Nanobody against the HTH merR-type domain-containing protein from Hahella

Target sequence: MAREIKIDVTYSFTLGELSDRAGVSPDFILELVDLGVLEPTRKDKVLIFESRSLARLQRARRLQRDLDVNLPGIAMCLDLLDEIKQLRWEIDNLRRLHKSEFEE
Starting nanobody, numbered sequentially along the chain: QVQLVETGGGLVQAGGSLRLSCAASGNTSFLDAFGWFRQAPGKQRELVAAIFPGVPDIYADSVKGRFTISRDNTKGSVYLQMNSLKPEDTAVYYCAALAEDDDLGFSFYWGRGTQVTVSS

Here is the predicted structure of the unmutated complex.
Amino acid sequence: MAREIKIDVTYSFTLGELSDRAGVSPDFILELVDLGVLEPTRKDKVLIFESRSLARLQRARRLQRDLDVNLPGIAMCLDLLDEIKQLRWEIDNLRRLHKSEFEE
Amino acid sequence: QVQLVETGGGLVQAGGSLRLSCAASGNTSFLDAFGWFRQAPGKQRELVAAIFPGVPDIYADSVKGRFTISRDNTKGSVYLQMNSLKPEDTAVYYCAALAEDDDLGFSFYWGRGTQVTVSS
Repeated sequence: MAREIKIDVTYSFTLGELSDRAGVSPDFILELVDLGVLEPTRKDKVLIFESRSLARLQRARRLQRDLDVNLPGIAMCLDLLDEIKQLRWEIDNLRRLHKSEFEE
Repeated sequence: QVQLVETGGGLVQAGGSLRLSCAASGNTSFLDAFGWFRQAPGKQRELVAAIFPGVPDIYADSVKGRFTISRDNTKGSVYLQMNSLKPEDTAVYYCAALAEDDDLGFSFYWGRGTQVTVSS
């Protein structure tokens, strides 16, 4: 992650492109949109998905296969996992700052 | 090796209450989140409630205002207080725990389940 230059490039997918990249049916993607798990925009009556939608979709597929949980349950699990990941990132950043100050 | 054991299930009349307990034992220090799932016969398993420190507790819409998840960190136990029970709450209730790995991986640990039956 850290080696790649952060270029402010917007990657987006149509429904078909996202379906192909994630290896899931378009119907599964549309169900996640209905549940608010994925929030595409409409451009000229076409749904456009941002790059973060791919990672969320892949996690949803994994939860579906591994847990045999209904789609509302998958949506709730994804929200929880996002919050855990964010809190861990913040904790790790705080720890690196304190470690750096200590070792100075 | 994590072990989860549910207790507190049983038969109750509609409008009644039950409190489920989940005892977690073994090497549990790496577990991030805990939750309760339920599965009625012939239906998919659904998430009922989940708890993680620093995150608001989450609940399925069907149980909001009636069920409360809580955790006793001293005992390592997780609870589900179920009030105003309805026949549609009838299911096997499973305690679950989650540990998230660095690379988008995660592990789930399941209890054996406890039957809750709500009669009309």

All structures and outcomes described here are computed predictions, not laboratory measurements.

1. The first trial makes three substitutions, D32T/V55I/F108Y. In the starting design, Asp32 in CDR1 forms a salt bridge with target Arg88, Val55 in CDR2 rests against target Glu83, and Phe108 in CDR3 sits against target Leu63 and Leu67. The predicted effect is negative, and the starting design remains the incumbent. The model gives no reliable placement for the new side chains. One possible factor is the polar hydroxyl that Tyr108 brings to a greasy patch, but the three changes cannot be separated here.

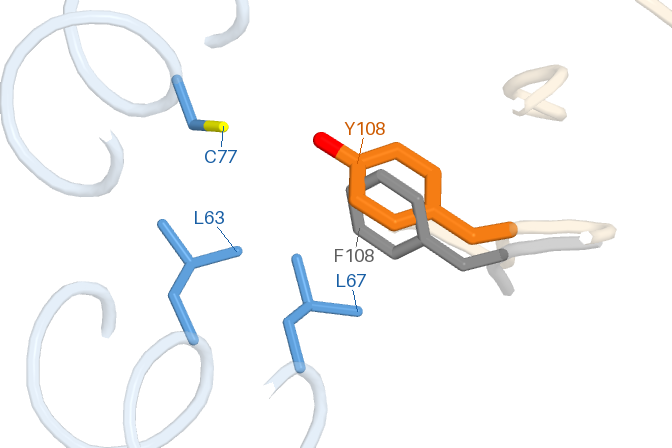
F108Y beside target residues Leu63, Leu67 and Cys77, with the old side chain in gray, the new one in orange and the target in blue. Dashes in these pictures mark polar contacts in a single prediction; some don't hold up in repeat predictions, and the text doesn't count them.

2. D32S/F52W/G54E changes CDR1 and CDR2 together. Asp32 holds the salt bridge with target Arg88, Phe52 packs against target Ile84 and Leu87, and Gly54 only grazes Leu87. This combination is predicted to destabilize the complex, so the incumbent stays. None of the new contacts is modelled with confidence. Serine has no charge to offer Arg88, which may contribute, though the larger Trp52 and the charged Glu54 are equally open to suspicion.

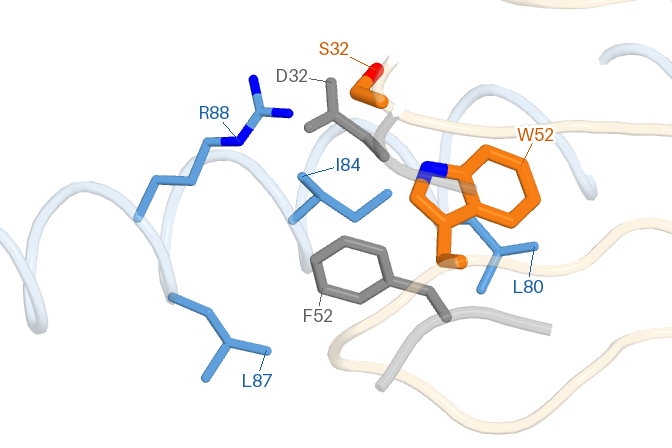
F52W and D32S, with target residues Leu80, Ile84, Leu87 and Arg88.

3. This trial pairs A33R in CDR1 with Y59S in CDR2. Ala33 lightly touches target Leu80 and Ile84, while Tyr59 brushes Met76. The pair is expected to reduce affinity, and neither substitution is kept. Where the new side chains settle is uncertain. A long, charged arginine is a doubtful neighbor for two greasy target residues, but the loss of the Tyr59 ring could also matter.

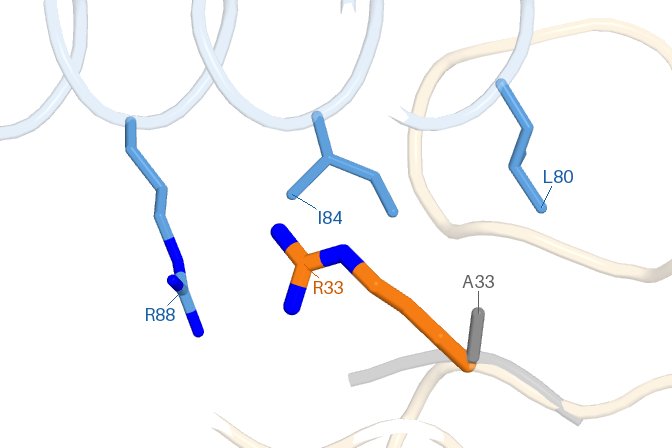
A33R near target residues Leu80, Ile84 and Arg88.

4. F108M is a single substitution in CDR3, replacing the phenylalanine that lies against target Leu63 and Leu67. The result is a predicted loss, and Phe108 stays in the incumbent. The methionine has no dependable modelled position. Since it is also greasy, hydrophobicity alone does not seem to be enough; the flat aromatic ring may be part of what suits this patch.

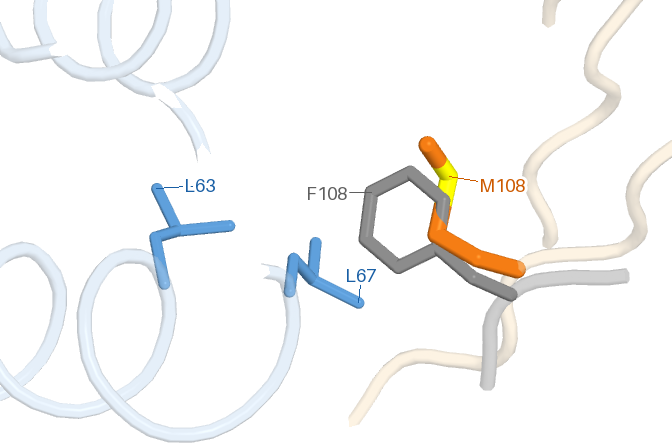
F108M at target residues Leu63 and Leu67.

5. V55N/L104Y/G105Y alters one CDR2 position and two neighbors in CDR3. Val55 packs on target Glu83, Leu104 lightly touches Arg59 and Arg62, and Gly105 comes close to Arg62. Together the substitutions are predicted to destabilize the complex, and the incumbent is unchanged. No trustworthy contacts emerge for any of the three. Two bulky tyrosines side by side may crowd the loop, but the trial does not show which change does the harm.

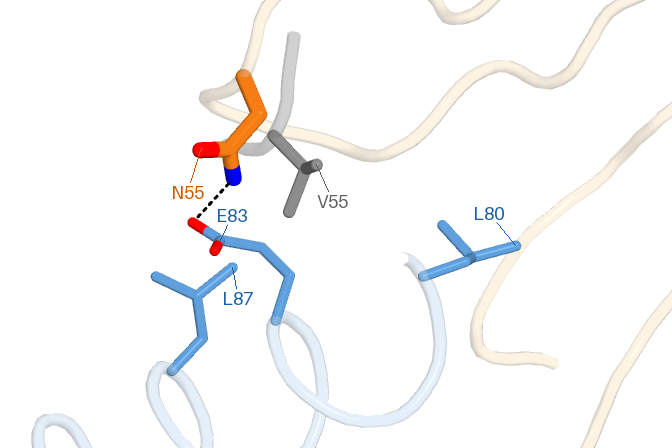
V55N with target residues Leu80, Glu83 and Leu87.

6. E100D shortens an acidic side chain in CDR3. Glu100 makes salt bridges with target Arg59 and Arg88, and its backbone hydrogen-bonds to Arg88. The predicted effect is neutral, and the incumbent keeps Glu100. The model is unsure of the aspartate's contacts. The negative charge is preserved, which may be why the shorter side chain costs so little.

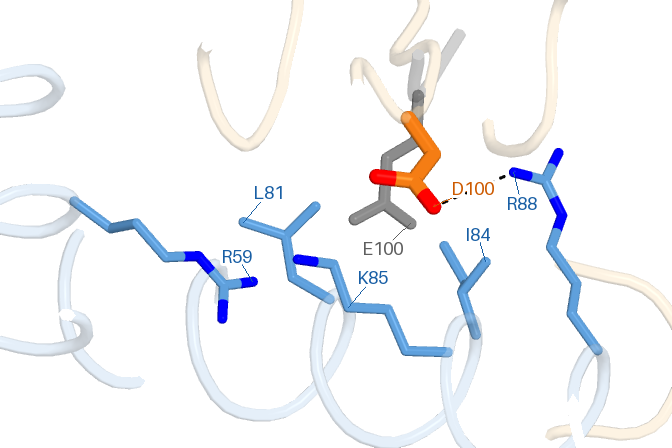
E100D among target residues Arg59, Leu81, Ile84, Lys85 and Arg88.

7. V55T tests the CDR2 position that packs on target Glu83. Its predicted effect is also close to nil, so the valine remains. Thr55 still packs on Glu83. The two side chains are similar in size, which probably explains why the swap changes so little.

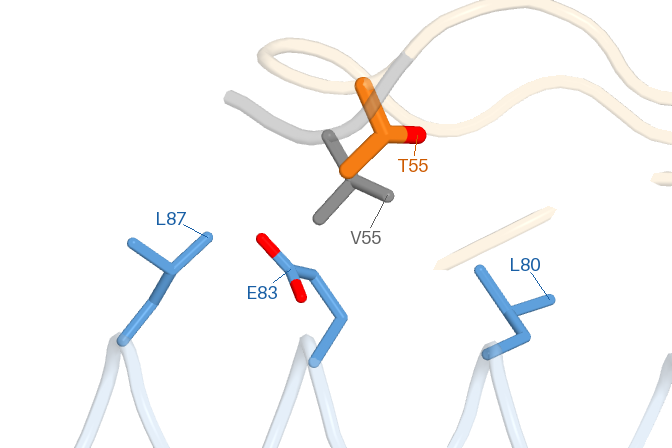
V55T with target residues Leu80, Glu83 and Leu87.

8. A33V/Y59L/F108L spans all three CDRs. Ala33 lightly touches target Leu80 and Ile84, Tyr59 grazes Met76, and Phe108 packs on Leu63 and Leu67. A predicted loss follows, and nothing is carried forward. The new contacts are not resolved with confidence. All three replacements are greasy, so lack of hydrophobicity is not an obvious cause; losing the aromatic ring at 108 may contribute, but the trial does not isolate it.

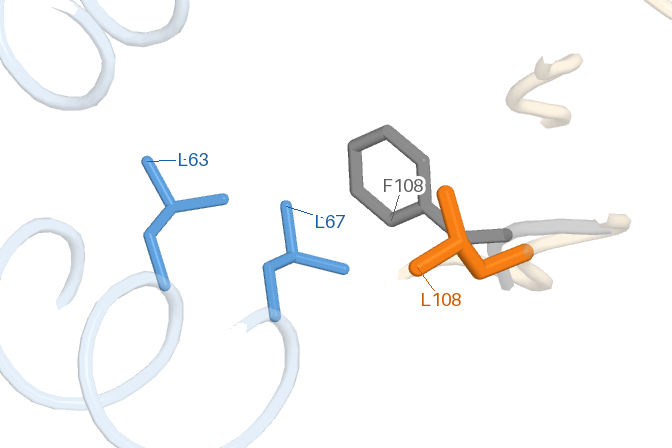
F108L at target residues Leu63 and Leu67.

9. E100S/F106W changes two CDR3 positions. Glu100 holds the salt bridges with target Arg59 and Arg88 as well as a backbone hydrogen bond to Arg88; Phe106 packs on Arg62 and Leu63. The pair is predicted to stabilize the complex, and both substitutions enter the new incumbent. Ser100 keeps the backbone hydrogen bond and adds another hydrogen bond to Arg88. Trp106 packs on Arg62, Leu63 and Leu81 and hydrogen-bonds to Asp66. The larger aromatic surface plausibly helps, but the gain belongs to the pair.

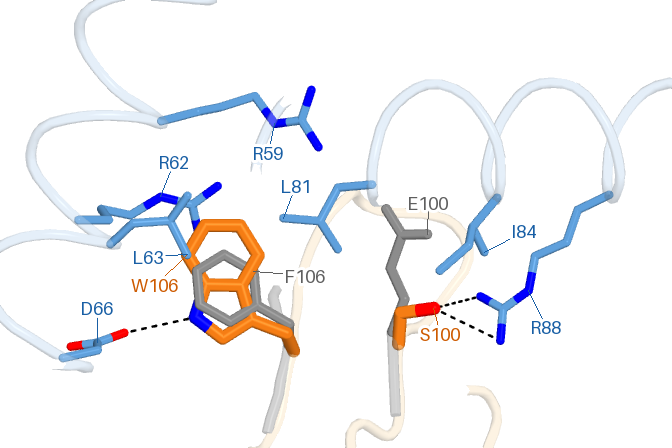
F106W and E100S with target residues Arg59, Arg62, Leu63, Asp66, Leu81, Ile84 and Arg88.

10. F108Y is now tried alone, on the incumbent carrying Ser100 and Trp106. Phe108 packs on target Leu63 and Leu67. A large predicted loss results, and the phenylalanine stays. The tyrosine's placement is unreliable, so the contacts do not explain the size of the drop. The likeliest reason is that its hydroxyl is poorly suited to a greasy pocket that accepts a plain ring.

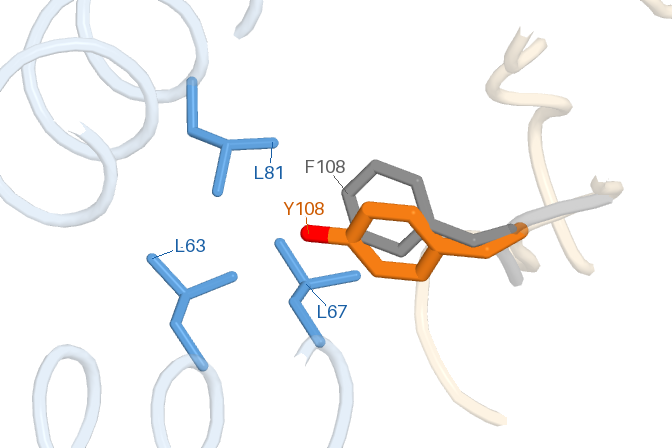
F108Y near target residues Leu63, Leu67 and Leu81.

11. D32L removes the acidic CDR1 side chain that pairs with target Arg88. The computed outcome is about level with the incumbent, which keeps Asp32. Leu32 packs on Arg88 instead of forming a salt bridge, while the backbone hydrogen bond from Ser100 to Arg88 disappears. Packing against the arginine's long side chain may offset the lost charge pairing.

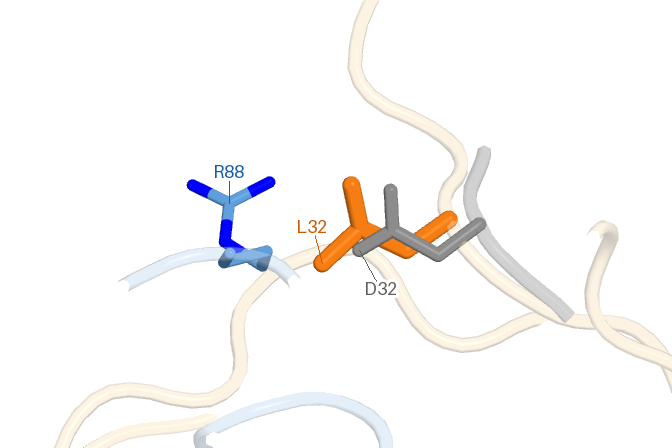
D32L beside target residue Arg88.

12. A33Q places a longer, polar side chain where Ala33 lightly touches target Leu80 and Ile84. This is expected to reduce affinity strongly, and the alanine is retained. The model finds no settled position for Gln33. Both its size and its polarity are plausible problems beside two greasy target residues.

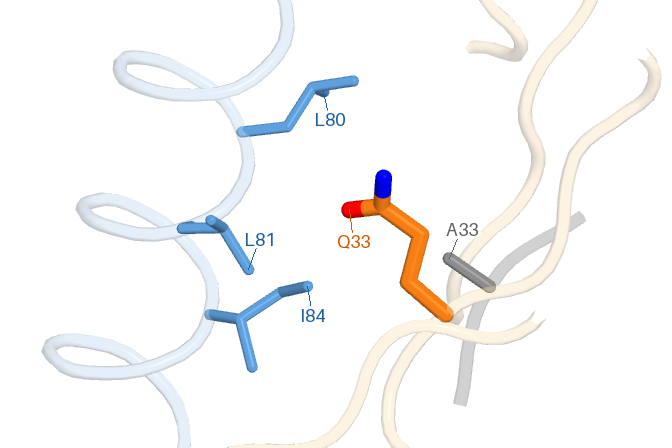
A33Q with target residues Leu80, Leu81 and Ile84.

13. F52Y adds a hydroxyl to the CDR2 ring that packs on target Ile84 and Leu87. There is no clear predicted gain or loss, and Phe52 remains. Tyr52 packs on the same two residues. Keeping the aromatic ring probably preserves most of what this position contributes.

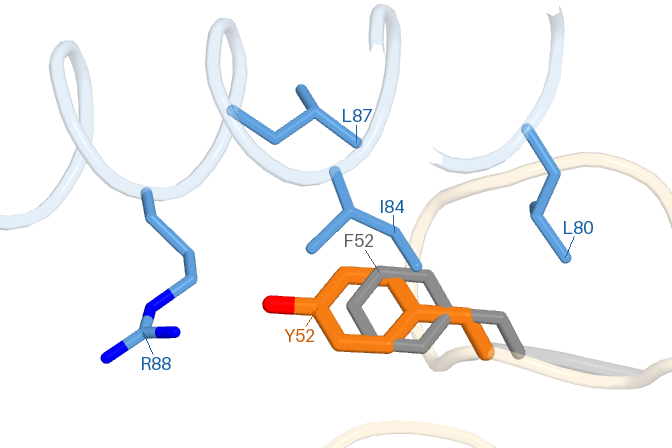
F52Y with target residues Leu80, Ile84, Leu87 and Arg88.

14. L104W enlarges a CDR3 side chain. In the incumbent, Leu104 packs on target Arg59 and Lys85, and its backbone hydrogen-bonds to Arg62. The substitution brings a predicted gain and is carried forward. Trp104 keeps those contacts and also packs on Leu81 and Asp82, while Trp106 now reaches Arg59. The broader aromatic surface likely lets this position cover more of the target.

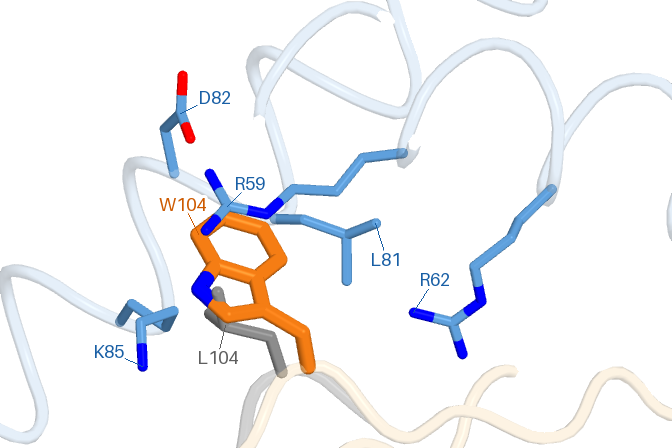
L104W among target residues Arg59, Arg62, Leu81, Asp82 and Lys85.

15. I58K exchanges a greasy CDR2 side chain, packed on target Met76 and Leu80, for a charged one. It is predicted to stabilize the complex and joins the incumbent. Lys58 forms a salt bridge with target Glu83. Elsewhere, framework Trp110 now packs on Leu67, while framework Arg45 no longer packs on Val69. A polar side chain near the acidic Glu83 may suit this spot better than isoleucine.

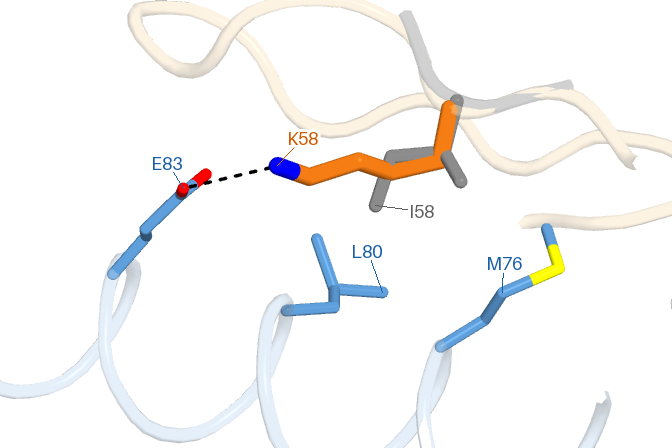
I58K with target residues Met76, Leu80 and Glu83.

16. Y59V/S100W combines a CDR2 and a CDR3 change. Tyr59 only grazes target Met76, whereas Ser100 makes a backbone hydrogen bond and a further hydrogen bond to Arg88. The predicted effect is strongly negative, and both original residues stay. Val59 still grazes Met76, but Trp100 merely packs on Arg88. Binder Asp102 loses its backbone hydrogen bond to Lys85 and its close approach to like-charged Asp92, and Trp104 no longer packs on Arg59. The bulky Trp100 may disturb its neighbors, though the pair was not separated.

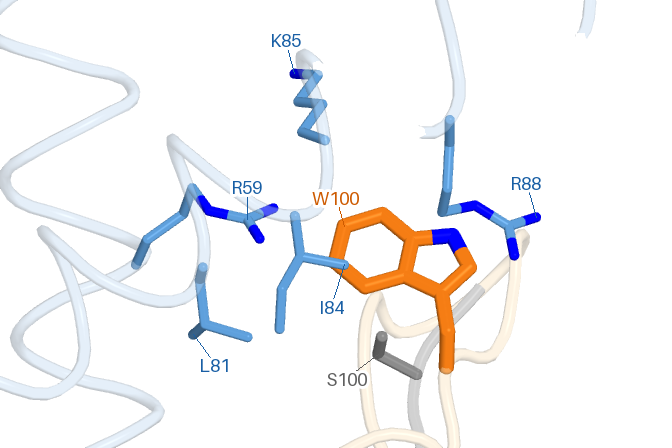
S100W among target residues Arg59, Leu81, Ile84, Lys85 and Arg88.

17. A50Y/L98V/S100T changes one CDR2 and two CDR3 positions. Ala50 barely reaches target Leu80, Leu98 packs on Leu81, and Ser100 has its two kinds of hydrogen bond to Arg88. Together they give a predicted gain, and all three are carried forward. Tyr50 packs on Met76 and Leu80 and hydrogen-bonds to Glu83. Val98 touches Leu80 and Ile84 only lightly; Thr100 keeps the Arg88 bonds and packs on Ile84. Ala33 and Phe52 now pack on Leu80, and Arg45 gains a backbone-to-backbone hydrogen bond with Asp68, while Trp104 leaves Asp82. Tyr50 adds the most visible contacts, but credit remains shared.

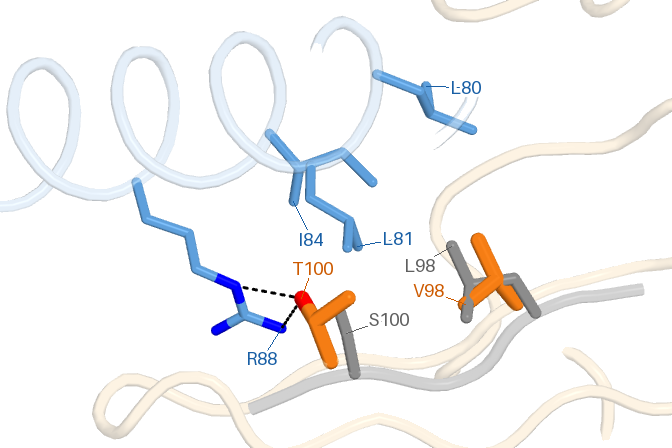
S100T and L98V with target residues Leu80, Leu81, Ile84 and Arg88.

18. F52P/D101L touches CDR2 and CDR3. Phe52 packs on target Leu80, Glu83, Ile84 and Leu87; Asp101 only grazes Arg88. The pair is predicted to destabilize the complex, and neither change is kept. Pro52 packs only on Glu83, and Leu101 has no steady partner. Pro53 picks up Ile84 and Leu87, and Phe37 reaches Cys77, but Asp102 loses its backbone hydrogen bond to Lys85 and its salt bridge with Arg88. The smaller, non-aromatic proline probably covers less, although D101L may share the blame.

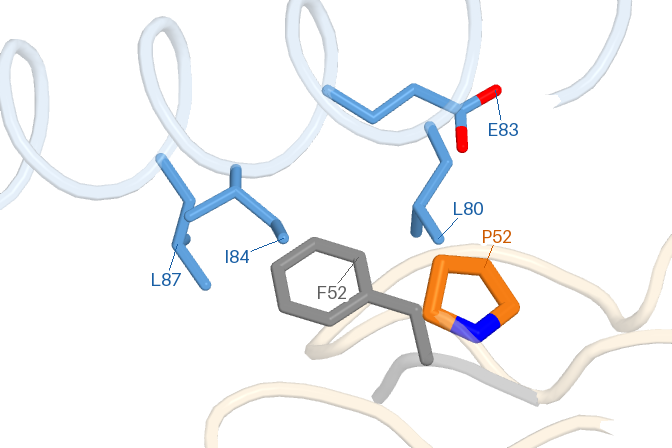
F52P with target residues Leu80, Glu83, Ile84 and Leu87.

19. K58S removes the CDR2 lysine that forms a salt bridge with target Glu83. The prediction is essentially unchanged, and the incumbent keeps Lys58. Ser58 only grazes Met76. The salt bridge therefore seems to add little by itself; being polar may matter more here than being charged.

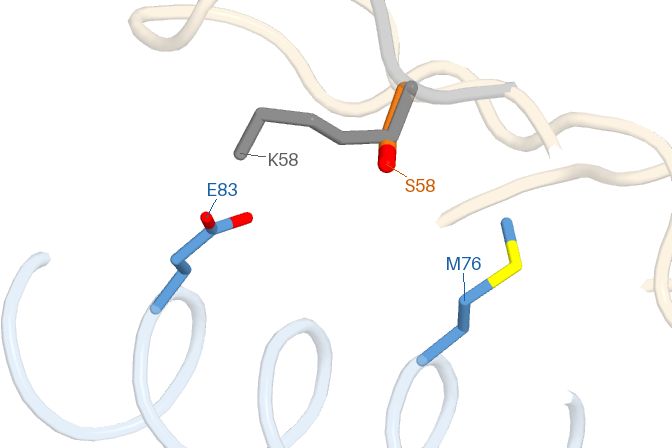
K58S near target residues Met76 and Glu83.

The overall best design carries A50Y/I58K/L98V/E100T/L104W/F106W relative to the start, and its predicted improvement over that start is large.

Final nanobody: QVQLVETGGGLVQAGGSLRLSCAASGNTSFLDAFGWFRQAPGKQRELVAYIFPGVPDKYADSVKGRFTISRDNTKGSVYLQMNSLKPEDTAVYYCAAVATDDDWGWSFYWGRGTQVTVSS

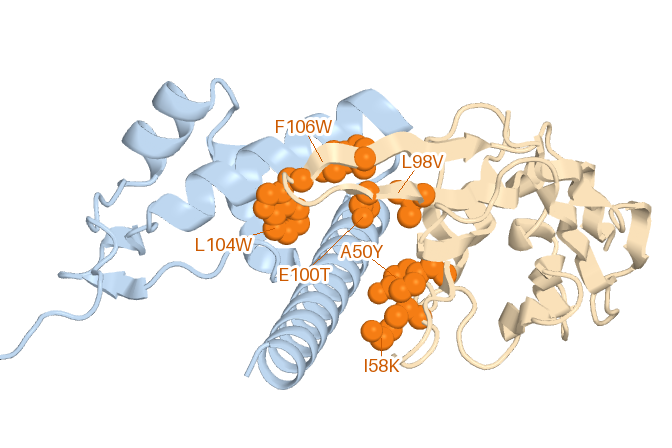
The whole final complex, with the target in pale blue, the binder in pale orange and the side chains that differ from the start as orange spheres.

What this target wants from a binder

The predictions favor broad aromatic side chains in CDR3. Phe108 should stay: tyrosine and methionine each do worse there alone, and leucine does worse in combination. It faces target Leu63 and Leu67. Tryptophan at 104 is favored on its own evidence, spreading over Arg59, Leu81 and Lys85; tryptophan at 106 is favored only as part of a pair.

In CDR2, an aromatic residue at 52 suits the greasy stretch around target Leu80, Ile84 and Leu87. Phenylalanine and tyrosine perform alike, while tryptophan and proline appear only in losing combinations. Tyrosine at 50 looks useful beside Met76, Leu80 and Glu83, but its gain is shared. Position 58 favors lysine over isoleucine, with serine about as good as lysine. Position 55 tolerates valine or threonine.

Position 33 is best kept small: glutamine is strongly unfavorable, and arginine and valine fall in losing combinations. Near target Arg88, a small hydroxyl residue at 100 fits the improved designs, whereas tryptophan there accompanies a large loss. The acid at 32 is not essential by these predictions, since leucine does about as well. The things to avoid are a hydroxyl at 108, a long polar side chain at 33, and the assumption that every salt bridge pays for itself.